# Editing a nanobody against NifZ

The target is nitrogen fixation protein NifZ from a Rhodocyclaceae bacterium.

Target sequence: MDESRFRIGEMVFASARILNDGGLPDLALDAVIAEAGSKGVVVRCGHLAELPDAEVFLVRFEDAGGTLGPPVGCLAEELASAPPA

Starting nanobody, with each chain numbered sequentially: EVQLVESGGGLVKPGGSLRLSCAASGFTISNKLLAWFRQAPGKEREFVSAIFSSGITHYADSVKGRFTISRDNAKNSLYLQMNSLRAEDTAVYYCAALQLGFRGPYIDWDSFYWGQGTLVTVSS

Backbone model:
Amino acid sequence: MDESRFRIGEMVFASARILNDGGLPDLALDAVIAEAGSKGVVVRCGHLAELPDAEVFLVRFEDAGGTLGPPVGCLAEELASAPPA
Amino acid sequence: EVQLVESGGGLVKPGGSLRLSCAASGFTISNKLLAWFRQAPGKEREFVSAIFSSGITHYADSVKGRFTISRDNAKNSLYLQMNSLRAEDTAVYYCAALQLGFRGPYIDWDSFYWGQGTLVTVSS
Repeated sequence: MDESRFRIGEMVFASARILNDGGLPDLALDAVIAEAGSKGVVVRCGHLAELPDAEVFLVRFEDAGGTLGPPVGCLAEELASAPPA
Repeated sequence: EVQLVESGGGLVKPGGSLRLSCAASGFTISNKLLAWFRQAPGKEREFVSAIFSSGITHYADSVKGRFTISRDNAKNSLYLQMNSLRAEDTAVYYCAALQLGFRGPYIDWDSFYWGQGTLVTVSS
């Protein structure tokens, strides 16, 4: 239960545009998942099985209508606790 | 078919440098999580470095400041610049690419495509 950079339930914002790398098979490769500044909520914290030191956060981003999308894997460096300036 | 081919390994003295290359075919590296791992004789494979689709890089503590991961999208190749080499860096180095993509919800069940490895020996 080590402290993570973000916690489950925390509201976060994309620091940069987030694209599908093929891990979301219902979206085209390189489809935009979230624009920079998009708001989302952390629903899970973890790490990749082969990269145990790399924290990964599953985030559900709001679409234009405010509806939460699917959980999306993000690095801490791709998220911010506050809206961009 | 995904294929990863490492090269650039060899014998080097402590304090020396090597640059490893990994040529990828069957996918475009620019949108993939790519990594280097290494395995010393009698030890488990261990993480060395990763470069994510966004360009963010991560390093194992044992190599920070000495190794630099990079990619060349035009050549569809991944590199590992290894400086200030030590005997403990002796291992077979493997290039790897994430099969299912980093963005998916199955992050705990990920597996990698692996190259065949290139031997690096650091010895006097």

Every structure and binding effect described here is a computational prediction, not a measurement.

## Round 1

Does the nanobody's L100G/P105V variant represent an improvement in predicted binding?

Result: Yes, a large one, and it becomes the current lead. In CDR3, P105 only grazes the target, whereas V105 rests against target L48. L100 brushes target G22 and G23, and its glycine replacement has no steady contact. Binder D108 trades a salt bridge with target R44 for a backbone hydrogen bond with target H47. Removing proline and adding glycine may let the loop settle better, but neither edit can be credited alone.

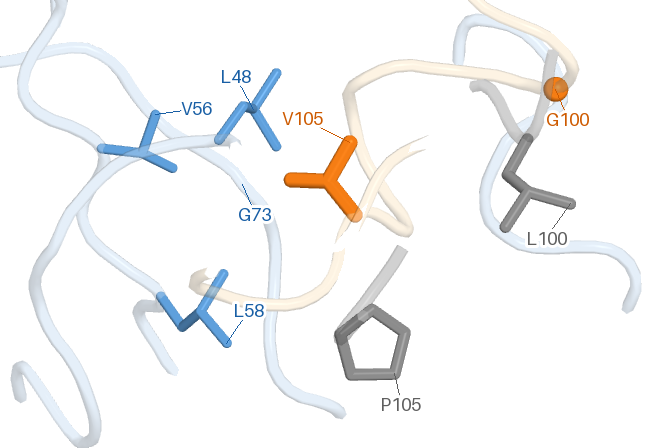
L100G/P105V near target L48, V56, L58 and G73, with the old binder overlaid on the new pose, old side chains gray, new ones orange and target residues blue. Throughout, dashed lines are the polar contacts of just the one model drawn; the discussion ignores those that don't recur across predictions.

## Round 2

Is G101Y/Y106N predicted to hurt or help binding?

Result: It helps, and both edits carry forward. CDR3's G101 hardly reaches target D21, G22 and G23, but Y101 lies against that loop, whose glycines leave backbone accessible to a flat ring. Y106N gives up a faint contact with target L48, and binder D108 regains its salt bridge. The new tyrosine is a plausible contributor, though it is not tested alone.

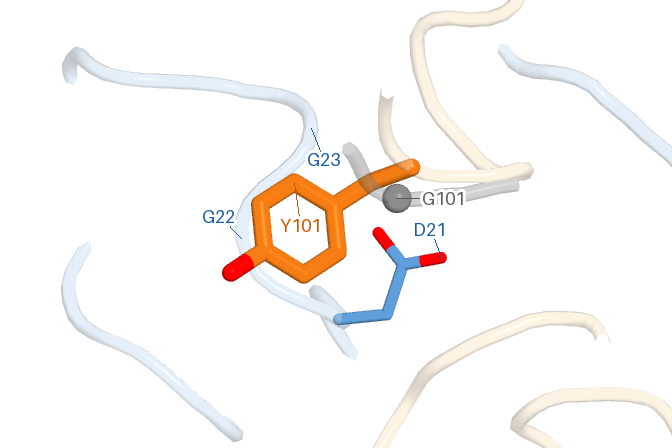
G101Y beside target D21, G22 and G23.

## Round 3

Would F52Y/F102T be a gain or a loss for predicted binding?

Result: A large loss, so the current lead stands. In CDR2, Y52 meets target L75 just as F52 does. In CDR3, T102 keeps the backbone hydrogen bond to target D21 but loses the phenylalanine's packing against target V56, G73, C74 and L75. Threonine is probably too small and polar to cover this hydrophobic patch.

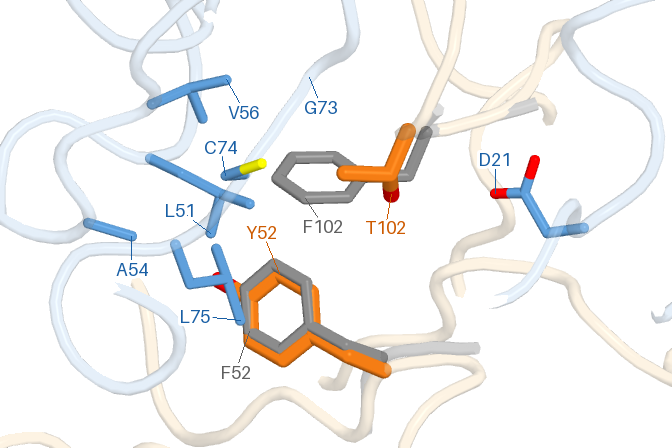
F52Y/F102T with target D21, V56, G73, C74 and L75.

## Round 4

Does V105N improve modelled binding?

Result: No, it is a regression, and valine stays. In the current lead, this CDR3 residue lightly touches target L48, V56, L58 and G73. Asparagine settles against target P71, while binder H58 and F112 lose contact with target L75 and L48, respectively. A polar amide seems less suited to these largely nonpolar surroundings.

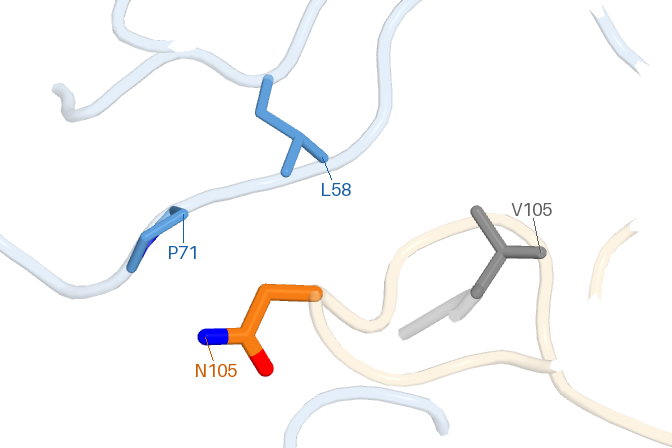
V105N near target L58 and P71, with the old binder overlaid on the new pose.

## Round 5

Does F52W/F102Q hurt or help computed binding?

Result: It hurts greatly and is dropped. The larger W52 keeps target L75 and also reaches target L51, A54 and V56. Q102 retains only the backbone bond to target D21, and binder I107 loses target V56. The wider CDR2 contact apparently cannot make up for exchanging the ring at 102 for a flexible polar chain.

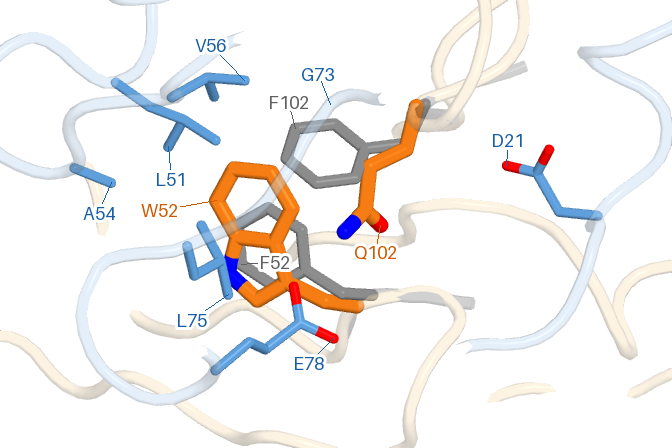
F52W/F102Q with target D21, L51, A54, V56, G73 and L75.

## Round 6

Would F102Y/I107L be a predicted gain or loss for binding?

Result: Neither one, and the current lead is unchanged. Y102 preserves the phenylalanine's contacts with target D21, V56, G73, C74 and L75. Further along CDR3, L107 keeps the isoleucine's contacts with target R44, G46 and V56 and adds target L48. Both edits conserve side-chain character, which probably explains why the pair is tolerated.

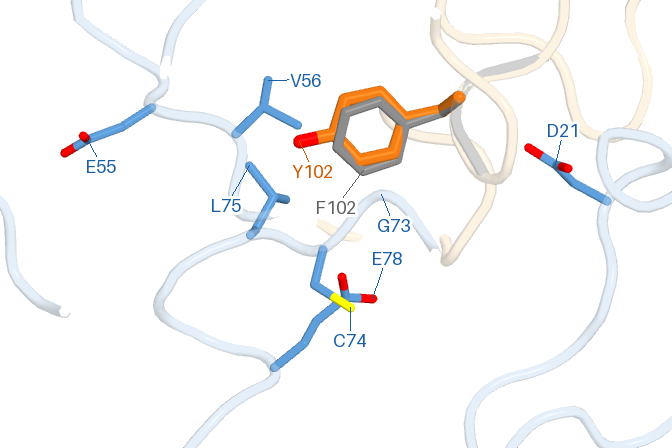
F102Y among target D21, V56, G73, C74 and L75.

## Round 7

Does the K32R variant represent an improvement in expected binding?

Result: No; predicted binding is neither better nor worse, and K32 stays. Neither lysine nor arginine makes a steady target contact from this CDR1 position. The edit also preserves the positive charge, so the interface has little reason to respond.

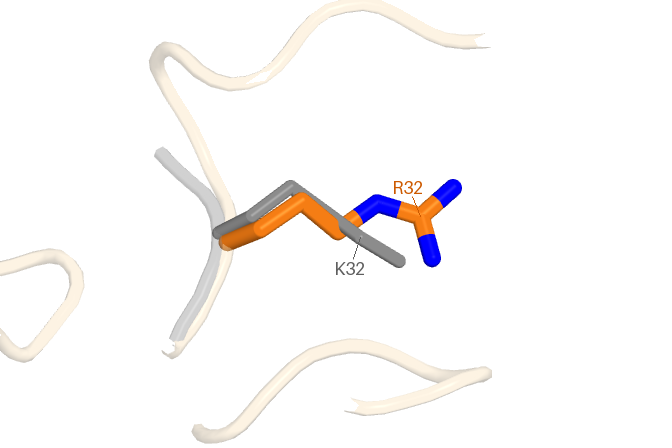
K32R, with no target residue close enough to draw.

## Round 8

Is Y101P/V105S expected to hurt or help binding?

Result: It hurts badly, and neither edit is kept. P101 still lies against target D21, G22 and G23, while S105 retains only target L58 from the valine's light contacts. Binder D108 loses its salt bridge to target R44, and binder F112 loses target L48. Proline may constrain CDR3 unfavorably, and serine, like asparagine, may be too polar at 105. Their shares of the loss cannot be separated.

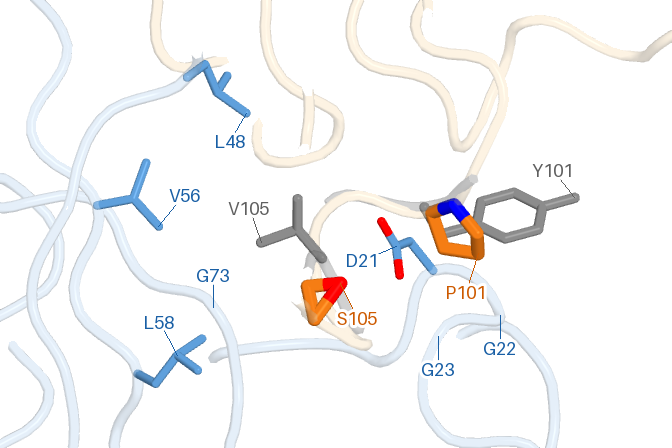
Y101P/V105S with target D21, G22, G23, L48, V56 and L58.

## Round 9

Would L33N/Y101R be a gain or a loss for modelled binding?

Result: A large loss, and the variant is discarded. In the current lead, CDR1's L33 meets target L51 and CDR3's Y101 covers target D21 to G23. The variant cannot be placed reliably on the target, so its contacts are unknown. Losing a hydrophobic leucine pairing, losing the flat ring, or both could be responsible.

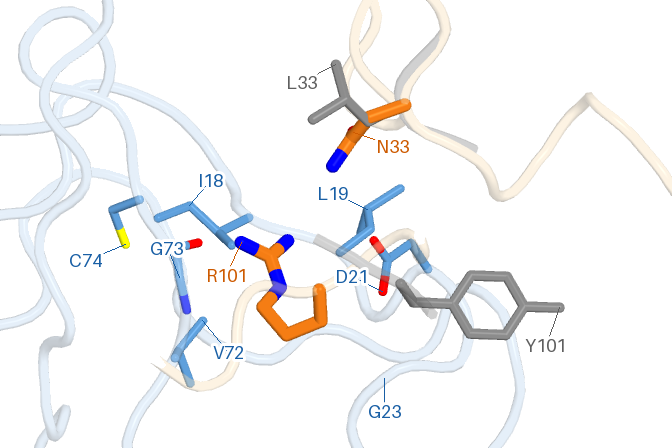
L33N/Y101R overlaid on the earlier design's pose, near target I18, L19, D21, G23 and V72.

## Round 10

Does L98V/F102N improve predicted binding?

Result: No, it is a large regression, and the current lead remains. Before the edits, CDR3's L98 only skims target L48, while F102 covers the patch around target V56 and L75. The variant's placement is too uncertain to assign new contacts. The outcome fits the other polar replacements at 102, although L98V may contribute.

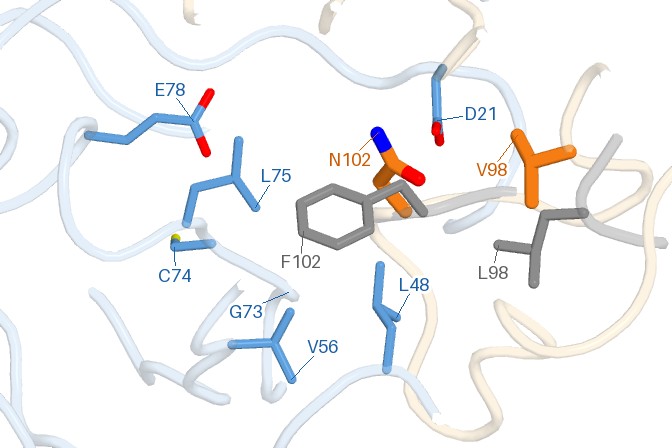
L98V/F102N with target D21, L48, V56, G73, C74 and L75.

## Round 11

Does L98H hurt or help modelled binding?

Result: It helps, and H98 joins the current lead. Histidine, like leucine, merely brushes target L48, so its own contacts do not explain the gain. Elsewhere, binder V105 and I107 gain packing against target L48 and H47, respectively. Binder S111 forms a hydrogen bond to target E50, while binder W114 loses contact with that glutamate. The benefit may come indirectly from how CDR3 sits.

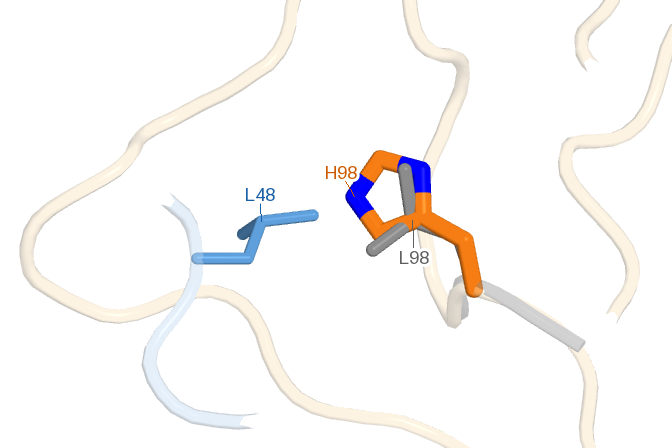
L98H beside target L48.

## Round 12

Would S53L/F102V be a gain or a loss for computed binding?

Result: A large loss, so both edits are dropped. CDR2's S53 hydrogen-bonds to target D21; leucine still touches the aspartate but has no hydroxyl to offer. V102 keeps its backbone bond to target D21, yet its packing shrinks to target G73 alone. Hydrophobicity without a ring may be insufficient at 102, though the lost serine bond could also matter.

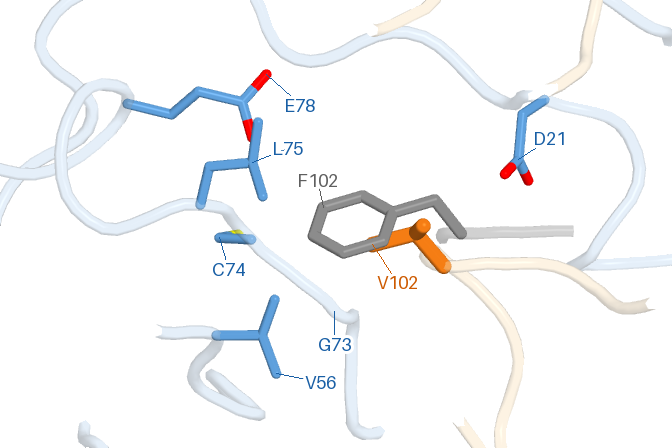
F102V with target D21, V56, G73, C74 and L75.

## Round 13

Is the D110N variant an improvement in predicted binding?

Result: No, it is a large regression, and D110 stays. This CDR3 aspartate only grazes target L48 and E50, and asparagine similarly grazes target A49 and E50. These contacts do not explain so large an effect. Binder S53 loses its hold on target D21 and binder V105 loses target L48, suggesting that the charge may support the binding loops' arrangement.

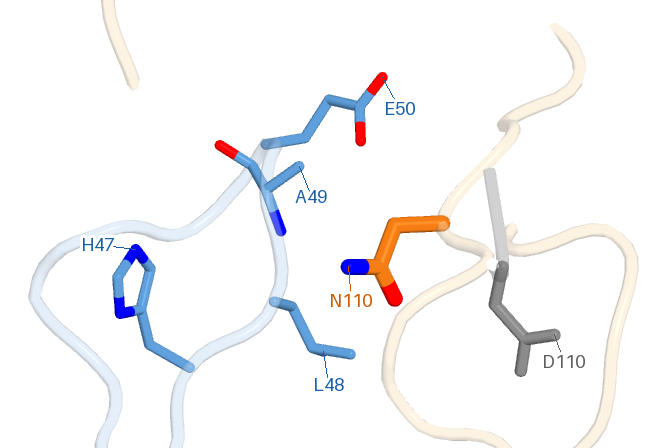
D110N near target H47, L48, A49 and E50.

## Round 14

Is H58K/F102I predicted to hurt or help binding?

Result: It hurts greatly and is not kept. In CDR2, K58 retains contact with target A54 and replaces the histidine's hydrogen bond to target E77 with a salt bridge. I102 keeps target D21 and G73 but loses target V56, C74 and L75, and binder S53 loses its bond to target D21. A branched aliphatic chain again seems a poor substitute for the ring, though K58's effect is not isolated.

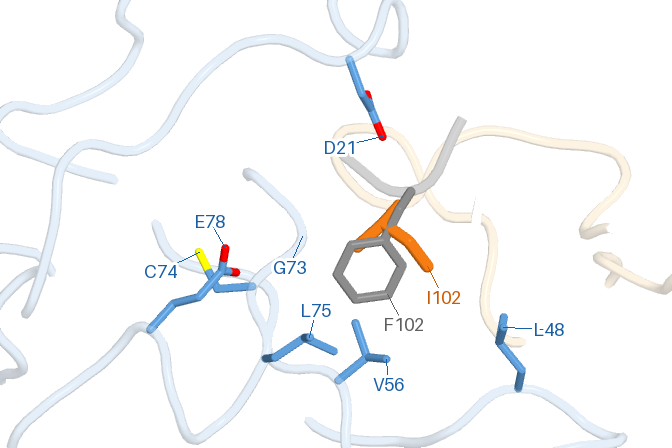
F102I with target D21, L48, V56, G73, C74 and L75.

## Round 15

Would S54T be a gain or a loss for expected binding?

Result: A loss, so serine stays. Either residue makes only glancing contact with target E78 from CDR2. Binder I107 loses target H47, while binder W114 regains target E50. The added methyl group might disturb the loop, but the contacts offer no clear explanation.

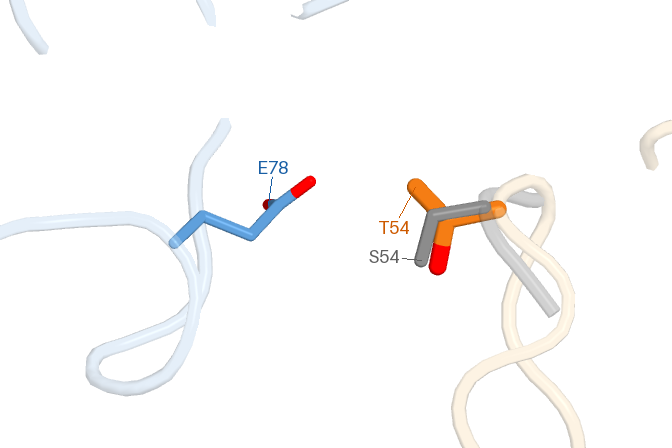
S54T beside target E78.

## Round 16

Does I56H/R103M represent an improvement in computed binding?

Result: No, it is a large regression and is discarded. In the current lead, CDR2's I56 rests against target L75, E77 and E78. CDR3's R103 lies along target I18, D21, I33 and V72, hydrogen-bonds to the backbone of target L19 and G73, and forms a salt bridge with target E78. The variant has no reliable placement. Methionine cannot supply arginine's charge or side-chain hydrogen bonds, a likely cost, but I56H may also contribute.

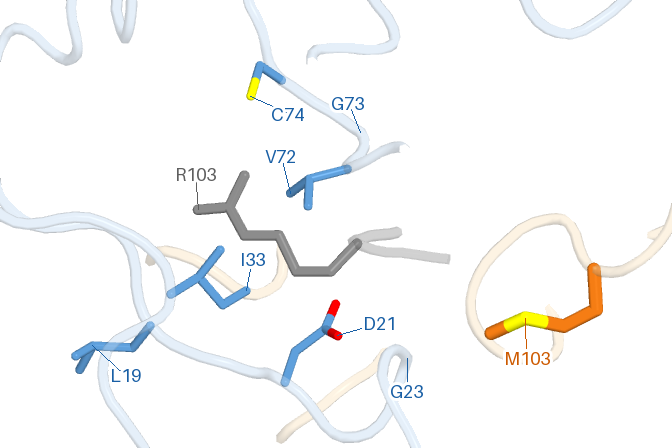
R103M overlaid on the earlier design's pose, near target L19, D21, I33, V72 and G73.

## What NifZ wants from a binder

The best design comes from round 11. It carries L98H/L100G/G101Y/P105V/Y106N and is predicted to bind far better than the start, with a confidently modelled interface.

Final sequence: EVQLVESGGGLVKPGGSLRLSCAASGFTISNKLLAWFRQAPGKEREFVSAIFSSGITHYADSVKGRFTISRDNAKNSLYLQMNSLRAEDTAVYYCAAHQGYFRGVNIDWDSFYWGQGTLVTVSS

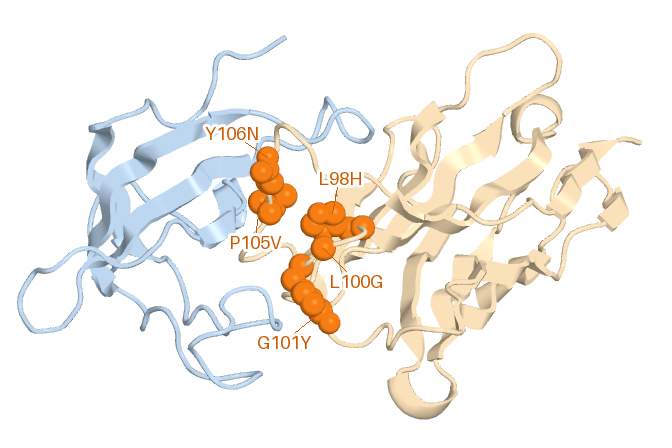
The final complex, with the target pale blue, the binder pale orange and side chains that differ from the start shown as orange spheres.

The predictions favor an interface centered on CDR3. Binder position 102 suits an aromatic ring, phenylalanine or tyrosine, over target V56, G73, C74 and L75. Beside it, binder R103 supplies hydrogen bonds and a salt bridge to target E78, while binder Y101 covers target D21 to G23, with glycine preceding it at 100.

Nonpolar side chains are favored at binder positions 105 and 107, near target L48 and V56, and binder D108 pairs with target R44. Binder L33, F37, F47 and F112 surround target L51, while CDR2 meets target D21, L75 and E77, although these contacts are not tested individually. Single edits favor binder H98, D110 and S54 despite their faint target contacts.

The predictions argue against nonaromatic residues at binder position 102, polar ones at 105, asparagine at 110 and threonine at 54. They also caution against replacing Y101 or R103, though the evidence there, as at 102, comes from paired edits.